# Substitutions in a minibinder against a YdhG-like protein

The target is a bacterial YdhG-like domain-containing protein.

Target sequence: MALTEFKTIDDYLASLSEENKAGVRAICDAIKRAVPEAEGVISYQIPAFRHNGGWIFYVSAHKDHYSLSCPPPIPSFEAFKDELARYAKTKSALKLPKKELLPIRLIETMAALHARYNLEQAGKKRGKA

Starting binder, the first parent: GSSEDEKVNKRLKRLLRELRERFPDSDDVDVLIQLAEEVQKDGDPEDIKRVLKYAEKFIKKHQ

Predicted starting complex, target first:
């Protein structure tokens, strides 16, 4: 009767179909390759990665797509707007259709940009800027 | 598709409206709202219940 709460990213992955598990794992792996020091956690009951006090991406599987989400402002949405023009977006999420190959290198590049942005914001708070 | 599923969806819609009203400037809440809307569209009852339970806890904790 009670709903299972996910405590780890592996818990979330175990709840998915094999297709969704593979897609989410590929995205999470891309984020970790781009930002090896990022912390992978469960937040909002989905995988999330953070670095230097800021979020890089939340990752979730849905019926027809995967979502990469982040609290605005999302610097990569402006920086790569041409590369991202083909995807549906909201102010806080990018939707990647399952019927297409995942843009792994773009995901890596976006994650790296968010990590640098988070580091810069952390430096401003400490007065290093 | 059941009557119970419809009730859970209505509760989540009310809760999302409450989140927007109580936290209009929270960028973090924007992520939660976005996730909940996508989960509703997916239509998986277990995912909807999970998001609903989390959102209810979130509001109670951040009163």
């Amino acid at each position: 009767m009670a709903l299972t709460e996910f405590k780890t990213i592996d818990d979330y992955l175990a709840s998915l179909s094999e297709e969704n598990k593979a897609g989410v794992r590929a995205i999470c792996d891309a984020i970790k390759r781009a930002v090896p020091e990022a912390e992978g956690v469960i937040s909002y009951q989905i995988p999330a990665f953070r670095h230097n006090g800021g979020w890089i991406f939340y990752v979730s599987a849905h019926k027809d797509h995967y979502s990469l989400s982040c609290p605005p402002p999302i610097p990569s949405f402006e920086a790569f707007k041409d590369e991202l023009a083909r995807y549906a977006k909201t102010k806080s999420a990018l939707k990647l259709p399952k019927k297409e190959l995942l843009p792994i290198r773009l995901i890596e590049t976006m994650a790296a940009l968010h990590a640098r942005y988070n580091l810069e914001q952390a430096g401003k708070k400490r007065g290093k800027a | 598709g059941s009557s119970e599923d419809e009730k859970v969806n209505k509760r989540l819609k009310r809760l999302l409206r409450e989140l927007r009203e109580r936290f209009p400037d929270s960028d973090d809440v924007d992520v939660l709202i976005q996730l909940a809307e996508e989960v509703q569209k997916d239509g998986d009852p277990e995912d909807i219940k999970r998001v609903l339970k989390y959102a209810e806890k979130f509001i109670k904790k951040h009163q």

All structures and binding effects here are predicted, not measured.

## Mutant 1

Carrying aspartate 27 to glycine, the binder is predicted to bind more strongly than the parent. The aspartate, in helix 2, rests against target Pro71 and Pro72, which glycine only grazes. Removing a charge from beside these nonpolar rings may help, as may a more flexible backbone. This mutant becomes the parent.

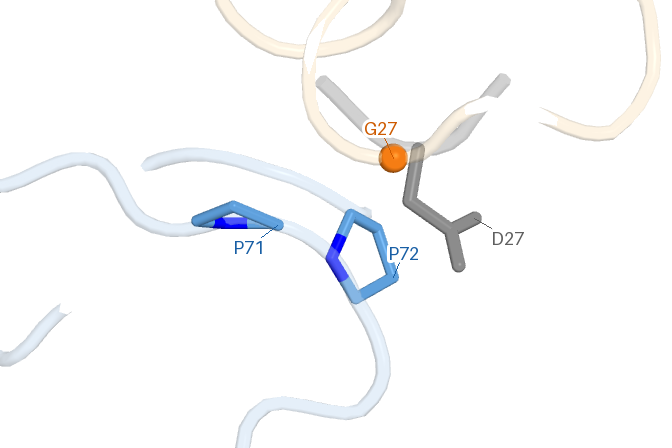
Aspartate 27 to glycine beside target Pro71 and Pro72, with the old side chain gray, the new orange and target residues blue. Each close-up shows one of several predicted models, with close polar atoms joined by dashes; the text follows the consensus of the predictions, so the two can differ.

## Mutant 2

Changing glutamine 34 to aspartate seems to do nothing to predicted binding. In helix 2, the glutamine hydrogen-bonds to target Thr90 and lies against Thr90, Ser92 and Ala93. Aspartate keeps that bond and adds bonds to target Ser92 but gives up the packing, perhaps an even trade. The parent stays.

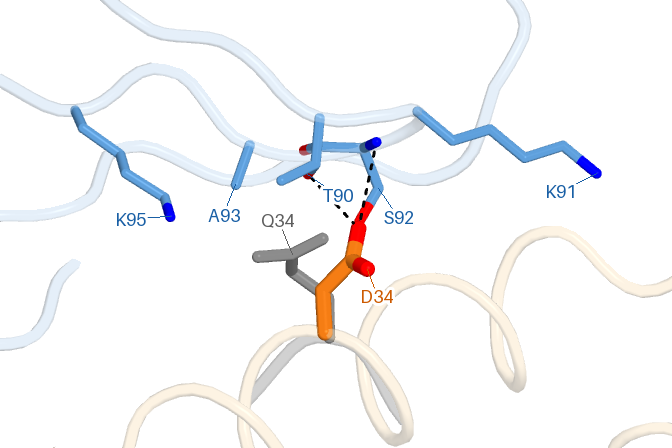
Glutamine 34 to aspartate, with target Thr90, Ser92 and Ala93.

## Mutant 3

Engineered into the parent, aspartate 28 to glutamate and glutamine 34 to aspartate preserve modelled binding. Binder residue 28, in helix 2, keeps its backbone hydrogen bond to target Tyr44, while its longer side chain bonds to target Trp55 and touches Pro71. Binder Asp34 again trades packing for hydrogen bonds. The added contacts bring no evident benefit, and neither substitution is kept.

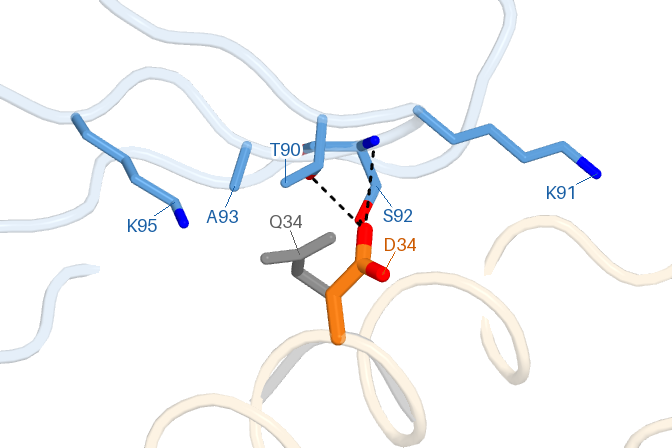
Glutamine 34 to aspartate near target Thr90, Ser92 and Lys95.

## Mutant 4

Together, glutamate 6 to isoleucine and glutamate 38 to methionine render the modelled binder far less sticky toward the target. Binder position 6, in helix 1, makes no lasting target contact either way. In helix 2, methionine still touches target His62 but loses the glutamate's hydrogen bonds to His65 and Ser67. That loss could matter, as could an effect of isoleucine on the binder's fold, but the pair does not separate them. Both are discarded.

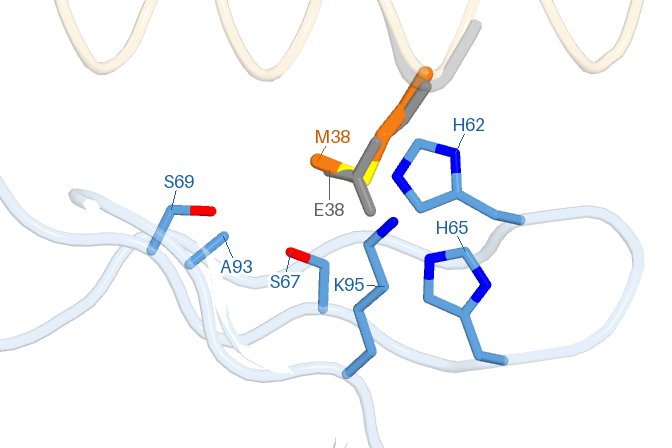
Glutamate 38 to methionine, with target His62, His65 and Ser67.

## Mutant 5

For proline 45 to glycine with glutamate 46 to arginine, binding is expected to hold. Both sit in helix 3, where position 45 has no stable target contact and position 46 only brushes target Leu3, before and after. So little contact may explain why even a charge reversal is tolerated. The parent is unchanged.

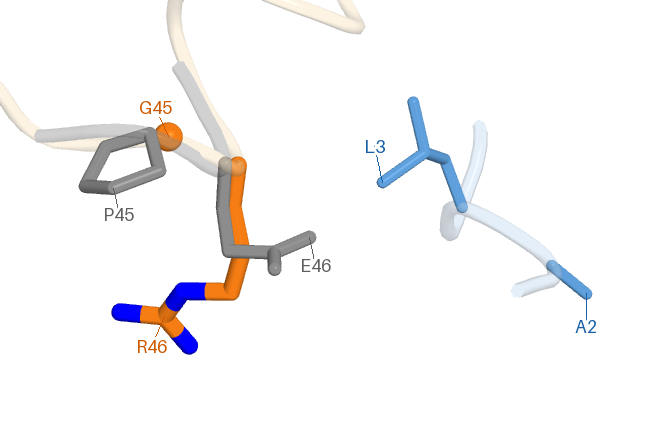
Proline 45 to glycine and glutamate 46 to arginine near target Ala2 and Leu3.

## Mutant 6

Lysine 53 to arginine with tyrosine 54 to glutamate strengthens the predicted interaction. In helix 3, the lysine hardly reaches target Leu3, whereas arginine forms a salt bridge with target Glu5. Binder Glu54 keeps the tyrosine's contact with target Tyr44 and adds Gln45, although it brings a like charge near Glu5. The new bridge or removal of the bulky ring could account for the gain. This mutant becomes the parent, retaining Gly27.

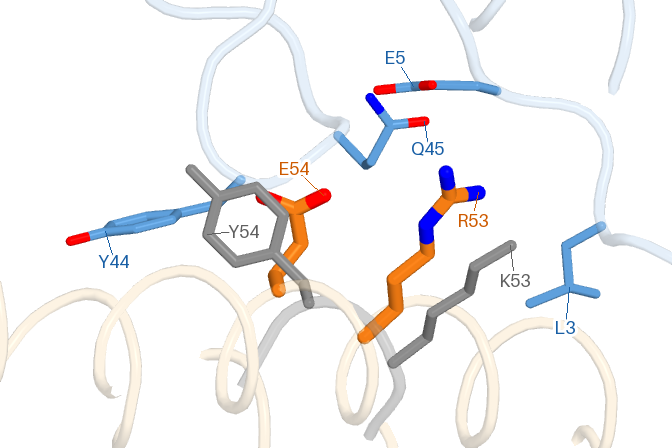
Lysine 53 to arginine and tyrosine 54 to glutamate, with target Leu3, Glu5, Tyr44 and Gln45.

## Mutant 7

With glutamate 4 to alanine, the binder is predicted to be no different from the parent. Neither side chain steadily engages the target from this helix 1 position. Elsewhere, binder Lys41 no longer sits near the like charge of target Lys95, with no apparent benefit. The parent stays.

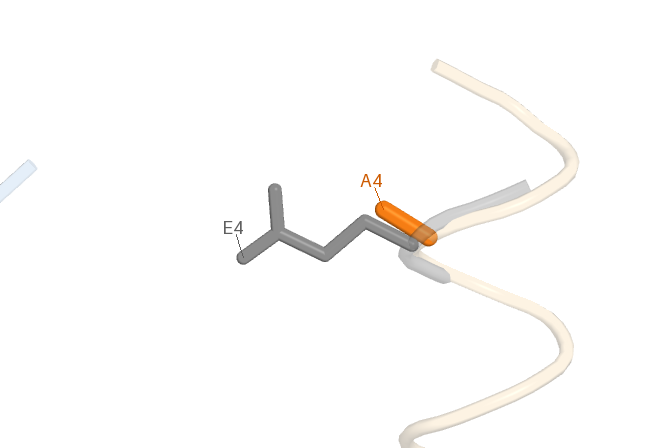
Glutamate 4 to alanine, with no target residue close enough to draw.

## Mutant 8

The arginine 50 to lysine substitution seems to make no difference to computed binding. This helix 3 residue still lies against target Leu3 and Phe6 and hydrogen-bonds to the Thr4 backbone, though it loses Gln45. Either long, positive side chain appears able to serve that backbone as a donor. Arginine is retained.

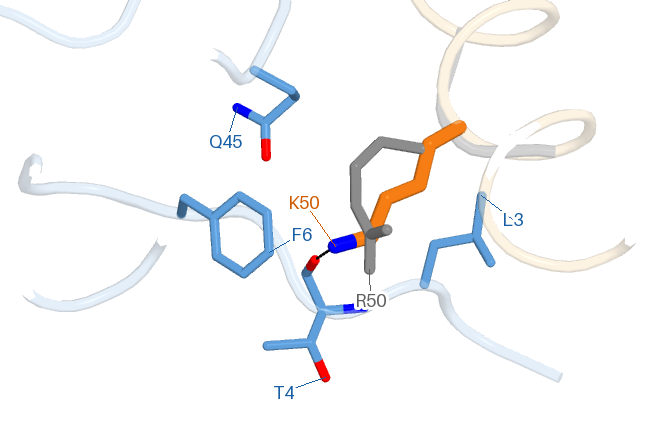
Arginine 50 to lysine, with target Leu3, Thr4, Phe6 and Gln45.

## Mutant 9

Introduced together, glutamate 38 to aspartate and arginine 53 to lysine maintain predicted binding. The shorter acid keeps target His62 and His65 but exchanges the Ser67 hydrogen bond for a salt bridge with Lys95. Binder Lys53 still pairs with target Glu5, so that bridge does not require arginine in this background. Neither substitution is carried forward.

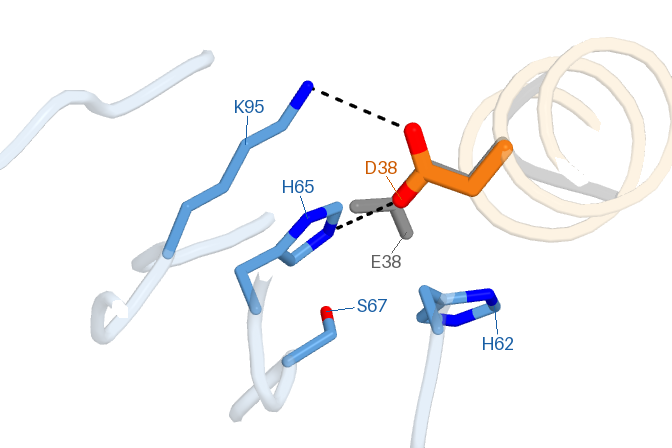
Glutamate 38 to aspartate, with target His62, His65, Ser67 and Lys95.

## Mutant 10

Aspartate 42 to leucine and phenylalanine 58 to leucine make the binder less sticky in the prediction. In helix 2, Asp42 hydrogen-bonds to target His62 and the Lys63 backbone, while leucine merely leans on Lys63. Binder Glu38 also loses its bond to target Ser67. In helix 3, Leu58 meets target Tyr44 more fully than phenylalanine does. Lost polar contacts are a plausible cause, though position 58 may contribute. Both are discarded.

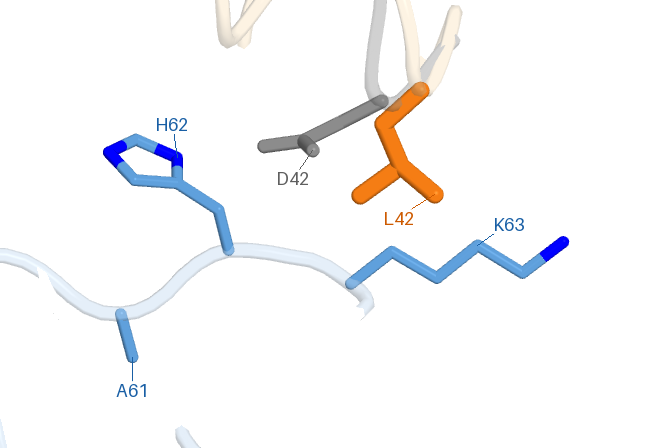
Aspartate 42 to leucine beside target Ala61, His62 and Lys63.

## Mutant 11

For aspartate 30 to leucine, the model expects binding to stay level. This helix 2 residue loses its salt bridge with target Lys91, still rests on Pro72 and Lys91, and now touches Ser92. Extra packing may offset the lost charge pair. The parent keeps aspartate.

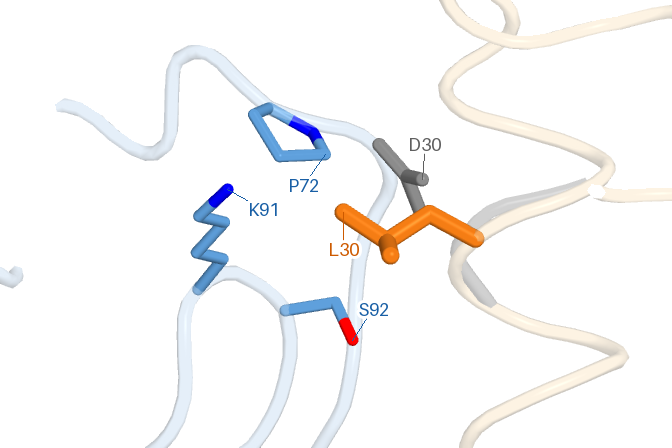
Aspartate 30 to leucine, with target Pro72, Lys91 and Ser92.

## Mutant 12

Glutamate 38 to methionine with glutamate 46 to arginine leaves the predicted interaction about as strong as before. Methionine again forfeits the hydrogen bonds, lying against target His62, Ser67 and Lys95, while arginine settles onto target Leu3. Losing those bonds is therefore not always costly. Mutant 4's large drop may involve binder Ile6, or Arg46 and the newer parent may compensate here. The parent stays.

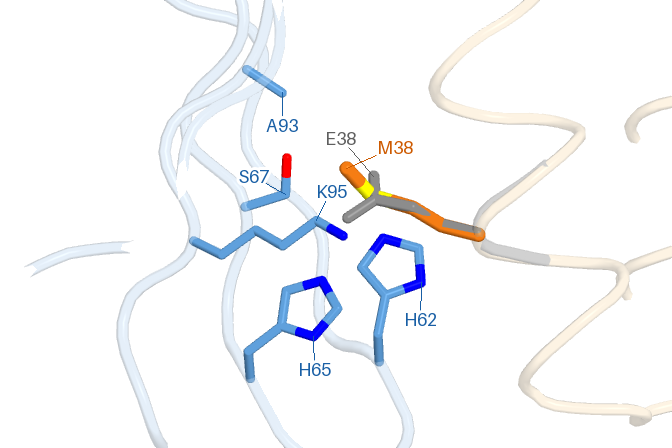
Glutamate 38 to methionine near target His62, Ser67 and Lys95.

## Mutant 13

Carrying glutamine 34 to aspartate and glutamine 40 to leucine, the binder is expected to match the parent. Binder Asp34 hydrogen-bonds to target Ser92 as well as Thr90 but leaves Ala93. Position 40, also in helix 2, has no persistent target contact either way. Binder Glu38 gains a salt bridge while it and Asp42 lose hydrogen bonding, so the shifts may cancel. Neither substitution is kept.

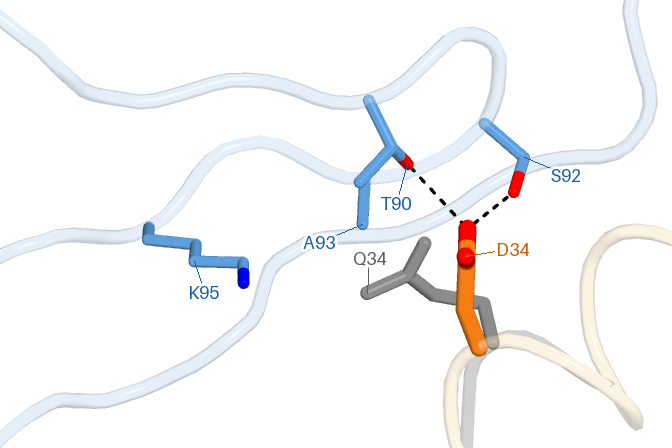
Glutamine 34 to aspartate beside target Thr90, Ser92, Ala93 and Lys95.

## Mutant 14

Changing leucine 32 to asparagine and glutamate 46 to lysine seems to hurt predicted binding. Binder residue 32, in helix 2, still meets target Tyr44, but a polar amide probably suits that ring less well than leucine. Binder Arg53 also loses its bridge to target Glu5. Position 46 still only skims target Leu3 and tolerates arginine in other mutants, which points tentatively to the asparagine. Both are discarded.

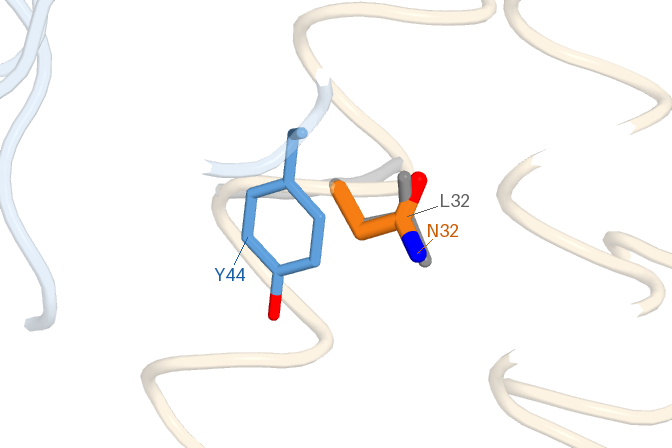
Leucine 32 to asparagine beside target Tyr44.

## Mutant 15

Built into the parent, lysine 49 to phenylalanine and glutamate 54 to valine preserve computed binding. In helix 3, phenylalanine takes over the lysine's contact with target Leu3. Valine keeps target Tyr44 and Gln45 while removing the like charge near Glu5. This suggests that mutant 6's gain does not depend on an acid at position 54. The parent is unchanged.

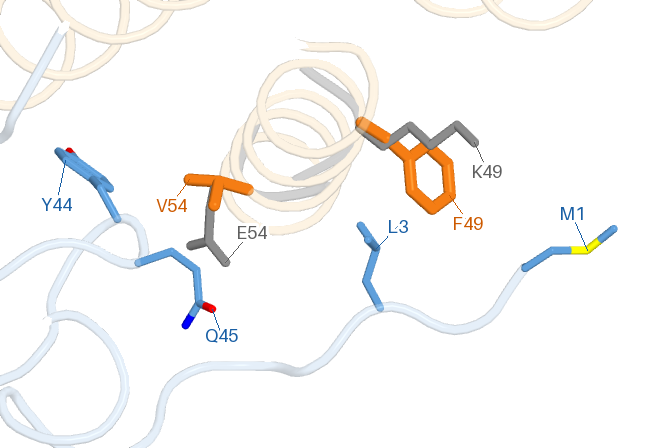
Lysine 49 to phenylalanine and glutamate 54 to valine, with target Leu3, Tyr44 and Gln45.

## Mutant 16

Leucine 35 to valine leaves the predicted interaction alone. Both side chains reach from helix 2 to target Ile46, so the smaller hydrophobic group appears sufficient. The parent keeps leucine.

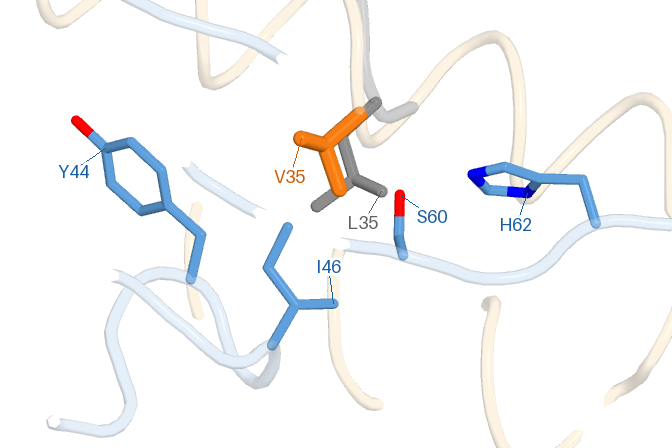
Leucine 35 to valine, with target Tyr44, Ile46, Ser60 and His62.

## The resulting design

Mutant 6 is the best design overall, combining aspartate 27 to glycine, lysine 53 to arginine and tyrosine 54 to glutamate. It is predicted to bind far better than the starting binder, and its interface is modelled with confidence.

Final sequence: GSSEDEKVNKRLKRLLRELRERFPDSGDVDVLIQLAEEVQKDGDPEDIKRVLREAEKFIKKHQ

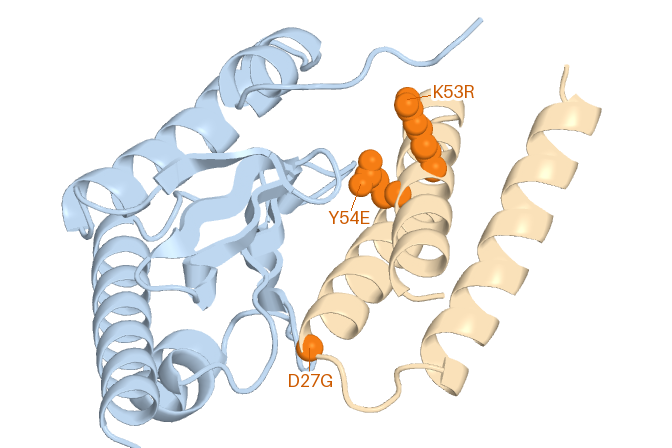
The whole final complex, with the target pale blue, the binder pale orange and side chains that differ from the start as orange spheres.

## What the predictions favor

Binder helices 2 and 3 carry the interface. In helix 2, the predictions favor glycine over aspartate at 27, beside the target's prolines, and a nonpolar center: Leu32 on target Tyr44, and leucine or valine at 35 on target Ile46. Binder Val31, never varied, sits against target Tyr44, Tyr58, Cys70 and Pro71. Toward the helix's end, binder Asp42 appears worth keeping for its hydrogen bonds to target His62 and Lys63. Binder positions 28, 30 and 34 accept alternatives without gain, and an acid is the safer choice at 38, where methionine gives mixed results.

In helix 3, the predictions favor long, positive side chains at 50, facing the target's Thr4 backbone, and at 53, which joins the untested binder Lys57 in pairing with target Glu5. Glutamate or valine serves at 54.

The combinations to avoid are binder Asn32 with Lys46, Leu42 with Leu58, and especially Ile6 with Met38. Each lowers predicted binding, though none of these substitutions is tested alone.